The target is the antitoxin SocA-like Panacea domain-containing protein from a candidate division Zixibacteria bacterium.

Target sequence: MKLLGKKFLLILLFSPEEGEETNISIAGRTRLMKMGFLFDKEVKSIFNRDKTFEEIELPEYFAWHYGPFSVDLLKDLEFLINQGFINVEISGNLPLAAEVAEYEYWIEDMGEFETREYDEEIFELTDEKGINKAKEIWAVLSENQKKLLIDFKRVLNNTRLDRILEYVYRKYSKDGYIDKSIIRERYLY

Starting minibinder sequence: MKEILELLEKLIDASFKKIKKLVKEFEKTGDDGVAKKFIKEYLKWRKYLSRYAQLGGTEEFDDD

Here is the predicted structure of the unmutated complex.
Amino acid sequence: MKLLGKKFLLILLFSPEEGEETNISIAGRTRLMKMGFLFDKEVKSIFNRDKTFEEIELPEYFAWHYGPFSVDLLKDLEFLINQGFINVEISGNLPLAAEVAEYEYWIEDMGEFETREYDEEIFELTDEKGINKAKEIWAVLSENQKKLLIDFKRVLNNTRLDRILEYVYRKYSKDGYIDKSIIRERYLY
Amino acid sequence: MKEILELLEKLIDASFKKIKKLVKEFEKTGDDGVAKKFIKEYLKWRKYLSRYAQLGGTEEFDDD
């Protein structure tokens, strides 16, 4: 079994944070994208020491307006939503006809910068199809891998998005992922 | 009905190929015009995927 983008998203959503409760929701596409980036750069090599998967590889990231971005990981998310593995809840009122504005806003979303005029998408696994698939993948993880993913999710899912962005921009500015960002001056002084 | 699903499959594939070309062009140029074309194409692609699923279209979990 390989752990690629789709399976990564499933176990990330499935992972508990402290206790044994699974399927802890994650808010925002930007948070998901940055969590995937940070897993790939900081966690994957440690995670892969236990050789439980044939391959562990997230989709490619590139420099975009809001830093590191993966169109293929976003494709994996859209697949999981449209095929009934992931539910999306809207926190509050989102104009139904504003899909174009939502995407432009989502791509420029900075979390607490209060530029948001609509509510955030909240992702969780669907009750049967999503959870059952995630359980299959979760069972392949070693205890060390489970502990590492639980700690990773707990920290990043409970850190303000602007702090995650600040960390990414400061640590990965030299790797070229920030070069095309229109907001890099906010975080790089 | 099958014909509509087959058309949507072709539109999804063509749209995603265009998305990937726009991403590569943006990586080379940093051009805001390219980024805007990407956003428009991405939103179109999402609509095709949504309609495909609404009409009973399925995709294999060929994750890997």
């Amino acid at each position: 079994m390989k752990l690629l983008g789709k399976k990564f998203l499933l176990i990330l959503l499935f992972s508990p944070e402290e206790g044994e409760e699974t399927n802890i929701s994650i808010a925002g596409r930007t948070r998901l994208m940055k969590m995937g980036f940070l897993f790939d750069k900081e966690v994957k090599s440690i995670f892969n020491r236990d050789k439980t998967f044939e391959e562990i590889e997230l989709p490619e990231y590139f420099a975009w307006h809001y830093g590191p971005f993966s169109v293929d990981l976003l494709k994996d998310l859209e697949f999981l939503i449209n095929q009934g593995f992931i539910n999306v809840e809207i926190s509050g009122n989102l104009p139904l006809a504003a899909e174009v504005a939502e995407y432009e806003y989502w791509i420029e979303d900075m979390g607490e910068f209060e530029t948001r005029e609509y509510d955030e998408e909240i992702f969780e696994l669907t009750d049967e199809k999503g959870i059952n698939k995630a359980k299959e993948i979760w069972a392949v993880l070693s205890e060390n891998q489970k502990k590492l993913l639980i700690d990773f999710k707990r920290v990043l899912n409970n850190t303000r998005l602007d702090r995650i962005l600040e960390y990414v921009y400061r640590k990965y500015s030299k790797d070229g992922y920030i070069d095309k960002s229109i907001i890099r001056e906010r975080y790089l002084y | 009905m099958k014909e509509i699903l087959e058309l949507l499959e072709k539109l999804i594939d063509a749209s995603f190929k265009k998305i990937k070309k726009l991403v590569k062009e943006f990586e080379k140029t940093g051009d805001d015009g390219v980024a805007k074309k990407f956003i428009k194409e991405y939103l179109k692609w999402r609509k095709y995927l949504s309609r495909y699923a609404q009409l009973g279209g399925t995709e294999e979990f060929d994750d890997d």

All structures and binding changes described here are computational predictions, not experimental observations.

In this model, F26Y/D32E/I39V appears to leave the binder no better or worse at binding than the starting design, which remains the baseline. In the binder's first helix, Y26 keeps the old ring's contacts and adds hydrogen bonds to target H65 and the K180 backbone. In the second helix, E32 loses the aspartate's hydrogen bond to H65, while V39 still meets target I107. The gains and losses may cancel.

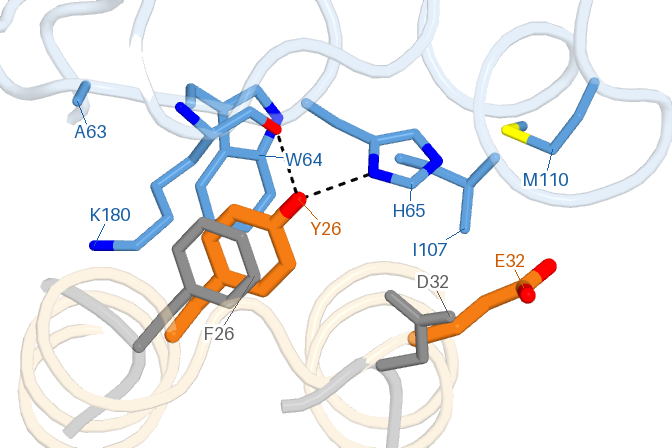
F26Y and D32E near target W64, H65 and K180, with old side chains gray, new ones orange and target residues blue. These views use one predicted model apiece and draw its polar contacts as dashes; the description keeps to bonds found in a majority of the models.

When E59L/F61I/D64N is introduced into the binder's C-terminal tail, the predicted complex is about as tight, and the baseline stays. L59 keeps the backbone hydrogen bond to target Q83 and adds packing there. The smaller I61 no longer reaches target L10 or F79, and neutral N64 gives up a salt bridge to target K7, losses that this combination seems to tolerate.

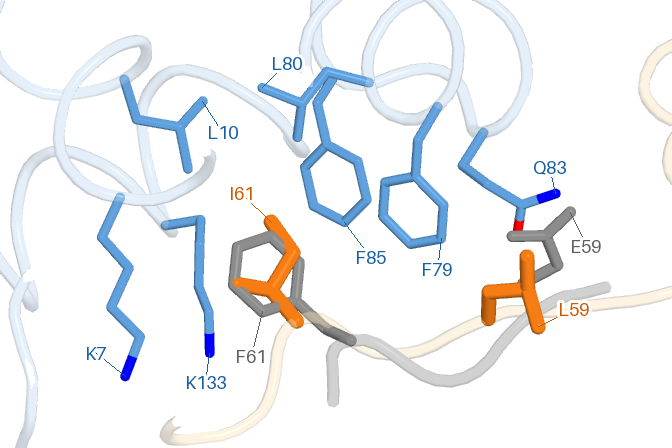
F61I and E59L beside target K7, L10, F79, Q83 and F85.

The I39V/Y42F/L43N mutant, modelled with the target, is seemingly a stronger binder and becomes the baseline. All three second-helix positions now engage target W106 in place of Y103 or I107. V39 also meets target W64 and Y105, F42 sheds the tyrosine's hydrogen bond to target E78, and N43 hydrogen-bonds to the W106 backbone, which a leucine side chain cannot do. A better joint fit around this tryptophan plausibly explains the gain.

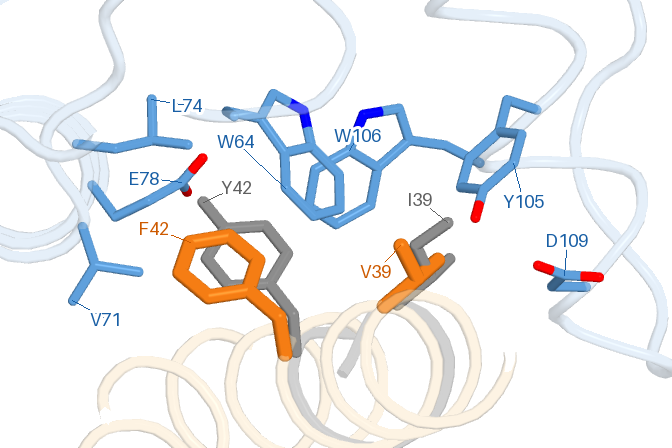
Y42F and I39V among target W64, L74, Y105 and W106.

Predicted binding after F26R/D32G/E60Q is worse than that of the baseline. R26 hydrogen-bonds to target H65 and the K180 backbone, but of the phenylalanine's packing partners it keeps only W64. G32 has no side chain to bond with target H65 and Y105, and tail position 60 remains peripheral. The new polar contacts apparently cannot make up for the lost ring and carboxylate.

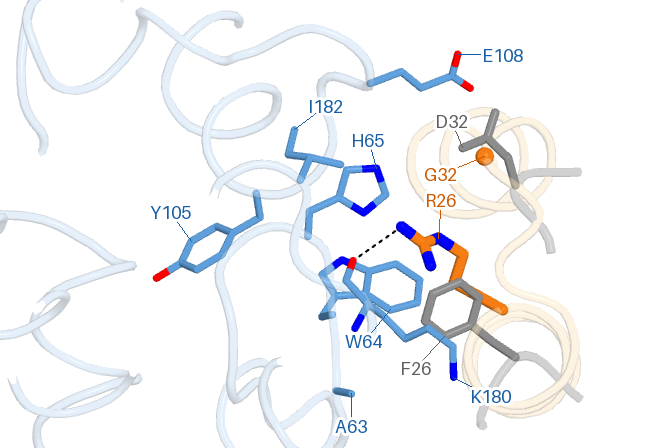
F26R and D32G with target W64, H65, Y105 and K180.

In silico, K24R/K36L/E60L should lower affinity for the target. R24 gains a salt bridge to the target's own E60, but L36 loses the lysine's light contact with target Y105 and D109, and L60 only grazes target K6. The cost may be indirect, since binder F26, D32 and V39 lose their respective contacts with target F62, Y105 and W64.

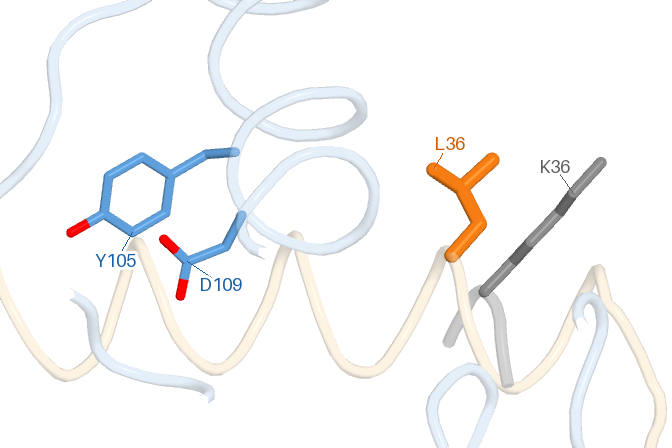
K36L next to target Y105 and D109.

The G30Y/E59K/D63T form is predicted to grip the target far less tightly. The model cannot place it reliably, so its contacts are unknown. The loop between the binder's helices may need glycine's flexibility, and removing acidic residues while adding a lysine could make the tail a poor match for target K2, K6 and K7.

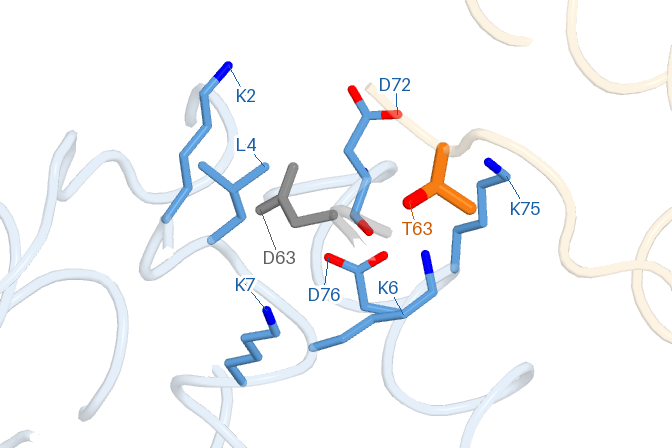
D63T, overlaid on the baseline's pose, near target K2, K6 and K7.

In this model, K40E/E59P/F61L appears to leave the binder worse at binding. E40 loses the lysine's slight contact with acidic target D109, P59 lacks the backbone hydrogen bond to target Q83, and L61 no longer reaches target K7, L10 or L80. The whole binder shifts, perhaps because leucine anchors the tail less fully than phenylalanine.

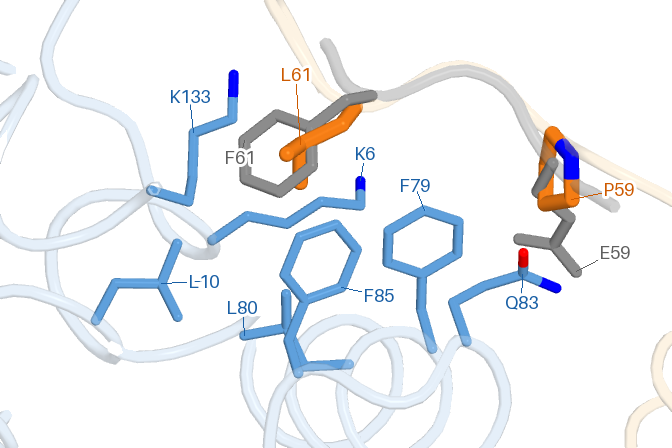
F61L and E59P against target L10, F79, L80, Q83 and F85.

When D32Q/D62G/D63H is introduced, the computed complex is weaker. Q32 loses the hydrogen bonds to target H65 and Y105, G62 loses a salt bridge to target K6, and H63 merely brushes target K2 and K7. Each replacement removes a carboxylate, so the penalty could come from the second helix, the tail or both.

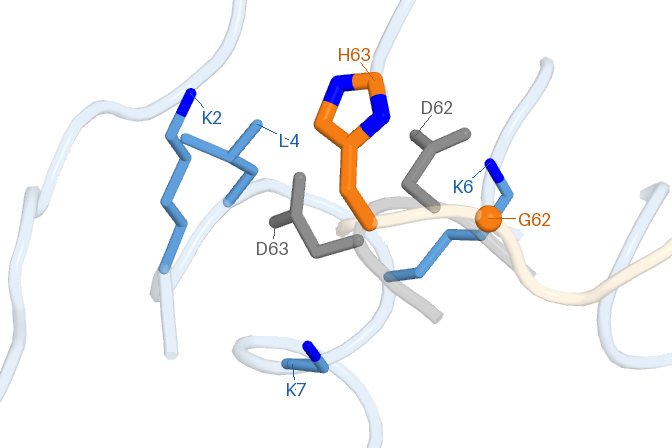
D63H and D62G alongside target K2, L4, K6 and K7.

The modelled K40F/W45L/E60A mutant is seemingly a weaker binder. In the baseline, the broad ring of binder W45 spans target K75 and E78, whereas L45 reaches only K75. F40 and A60 lose contacts that were already marginal. Reduced coverage at 45 is a plausible cause, though contacts with target F62, W64 and Y105 also thin out.

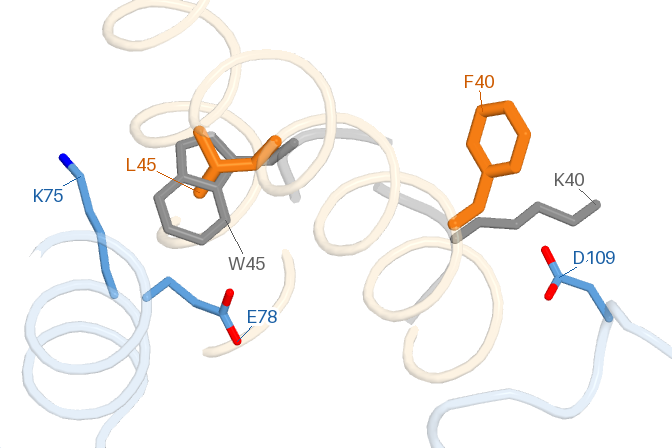
W45L and K40F with target K75, E78 and D109.

Predicted binding after F38I/K47R/E59P is far better than that of the baseline, and all three replacements are carried forward. The local contacts do not explain this. F38 lay against target W64, F69, V71 and W106, while I38 only skims W64 and V71. R47 loses a salt bridge to target E112, and P59 again lacks the bond to target Q83. Elsewhere, binder K20, V23 and F42 gain packing against target D72, V71 and K75, respectively, so the helices may seat better.

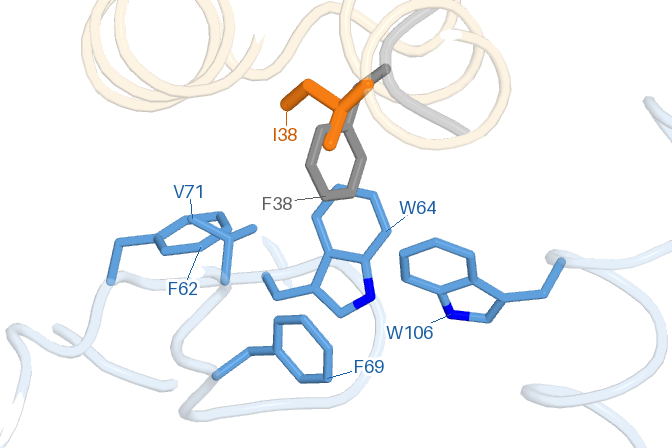
F38I amid target F62, W64, F69, V71 and W106.

In silico, F16K/F26Y/P59F should reduce affinity. Binder F16 covers target V71, D72 and K75, whereas K16 hardly meets the like-charged K75, and nearby binder K20 loses its salt bridge to D72. Y26 keeps the same partners and F59 restores the backbone bond to target Q83, making position 16 the likeliest source of the loss.

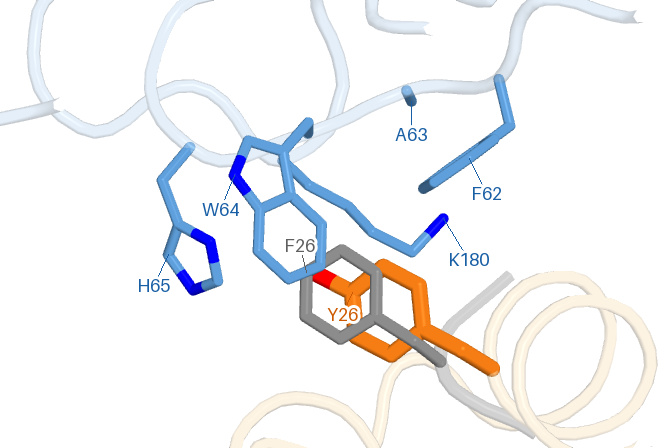
F26Y beside target F62, W64, H65 and K180.

The I19T/Y52H/P59L form is expected to grip the target more tightly, and becomes the baseline. T19 touches target V71 as isoleucine did, and position 52 makes no lasting contact before or after. L59 stays against target F79 and regains the backbone hydrogen bond to Q83, consistent with leucine having the amide hydrogen that proline lacks. This may help, although the preceding mutant restores the same bond without improving.

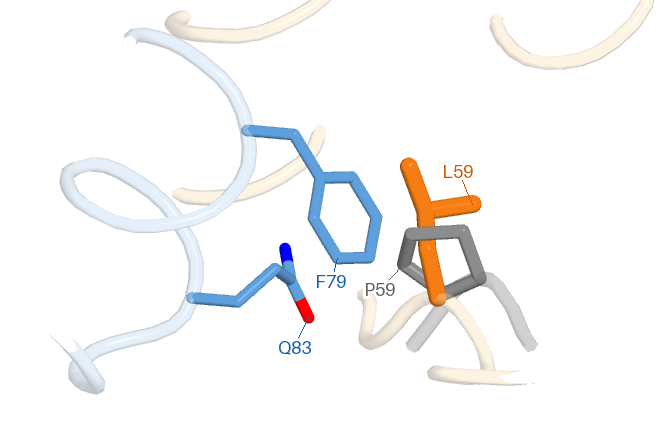
P59L next to target F79 and Q83.

In this model, F26L/A53I/D63E appears to leave the binder far worse at binding. L26 keeps target F62 and W64 but loses H65 and K180. E63 loses the salt bridge to target K6 despite retaining its charge, suggesting that side-chain length matters. I53 gains contact with target N82, but binder F16 comes away from target V71, D72 and K75.

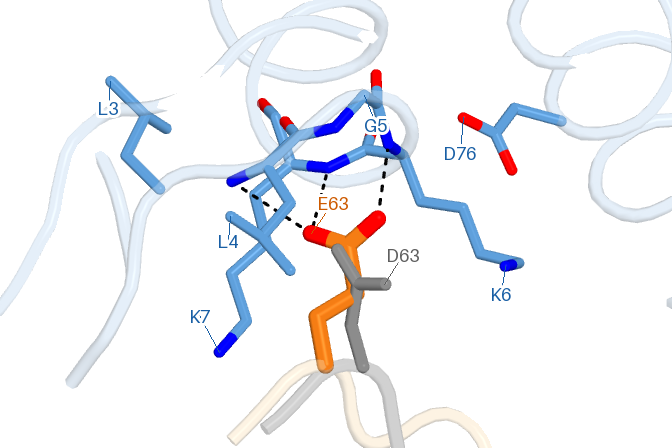
D63E near target L4, K6 and K7.

When W45H/L49T/T58V is introduced, the predicted complex is much weaker. H45, like leucine earlier, keeps target K75 but not E78. T49 hydrogen-bonds to target N82 without the leucine's packing, and position 58 stays at the fringe of target Q83. Binder F16 and K20 lose contacts too, so smaller side chains on the second helix may unsettle the first.

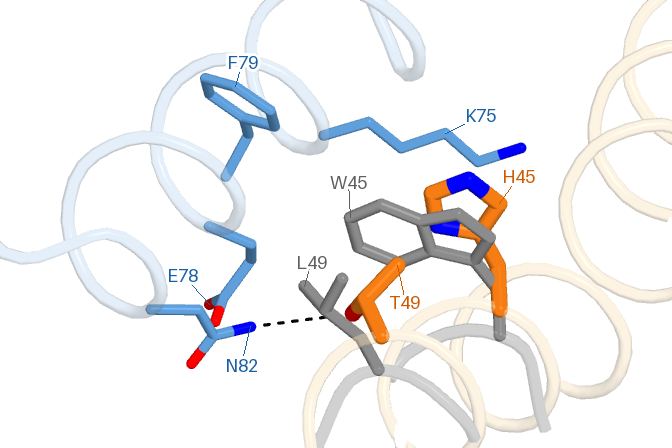
W45H and L49T facing target K75, E78, F79 and N82.

The A35N/F42E/D63Y mutant, as modelled, is seemingly a much weaker binder. No dependable bound arrangement emerges, leaving only the old contacts as a guide. E42 would put a negative charge where phenylalanine lies against target L74, W106 and acidic E78. N35 could crowd target W64, and Y63 cannot form the salt bridge to target K6.

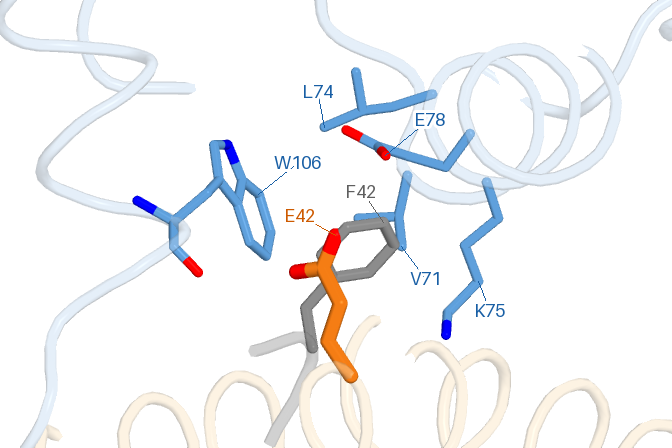
F42E with target V71, L74, K75, E78 and W106.

Computed binding after L49T/F61I/D63R is far worse than that of the baseline. T49 again gives up packing against target N82, I61 loses target L10, and R63 loses hold of target L4 and K6. Because F61I is tolerated in an earlier combination, suspicion falls more on L49T and on placing a positive charge near the target's lysines.

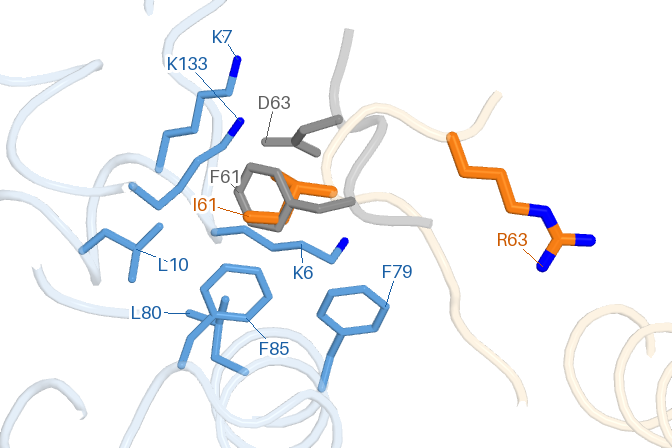
F61I and D63R near target K6, K7, L10 and F85.

In silico, W45Q/R46K/F61E should lower affinity sharply. Q45 retains only a glancing contact with target K75. K46 loses the arginine's salt bridge to target E78 while staying near the like-charged target R29. E61 abandons target L10, L80 and F85, a hydrophobic patch that probably cannot repay the cost of stripping water from a carboxylate.

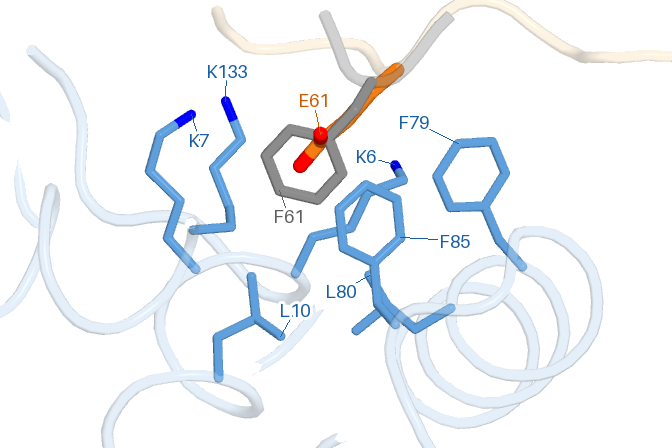
F61E beside target K6, L10, L80, F85 and K133.

The best design overall carries I19T/F38I/I39V/Y42F/L43N/K47R/Y52H/E59L and is predicted to bind far better than the start, with a confidently modelled interface.

Final sequence: MKEILELLEKLIDASFKKTKKLVKEFEKTGDDGVAKKIVKEFNKWRRYLSRHAQLGGTLEFDDD

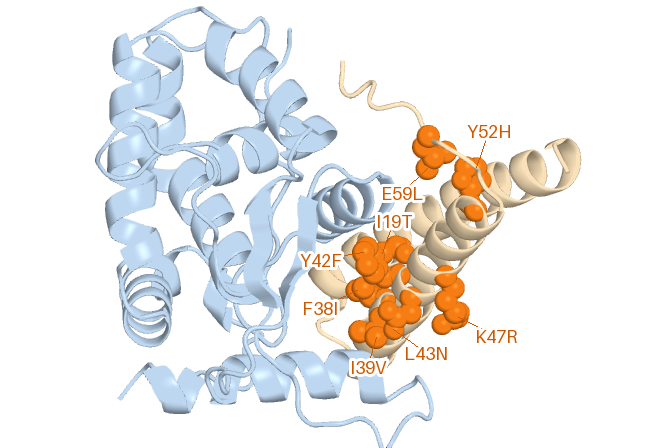
The final complex, with the target pale blue, the binder pale orange and side chains that differ from the start as orange spheres.

The predictions favor a binder with aromatic anchors on both helices and an acidic tail, although no replacement is tested alone and each preference is an inference. On the first helix, they favor F16 against target V71, D72 and K75, a positive K20 paired with D72, and an aromatic ring at 26 against target F62, W64, H65 and K180. On the second, they favor D32 bonding to target H65 and Y105, with compact V39, nonpolar F42 and hydrogen-bonding N43 gathered around target W106. Broad W45 and basic R46 suit target E78, and L49 suits target N82. Position 38 does not need a large ring, despite the contacts one makes.

In the tail, the predictions favor L59 against target F79, a hydrophobic residue at 61, preferably phenylalanine, against target L10, L80 and F85, and aspartates near target K6 and K7. Every mutant that replaces binder D63 fares worse, even with glutamate. The other changes to avoid, by these predictions, are charged residues at binder positions 16, 26, 42 and 61, smaller side chains at 45, and loss of the acid at 32.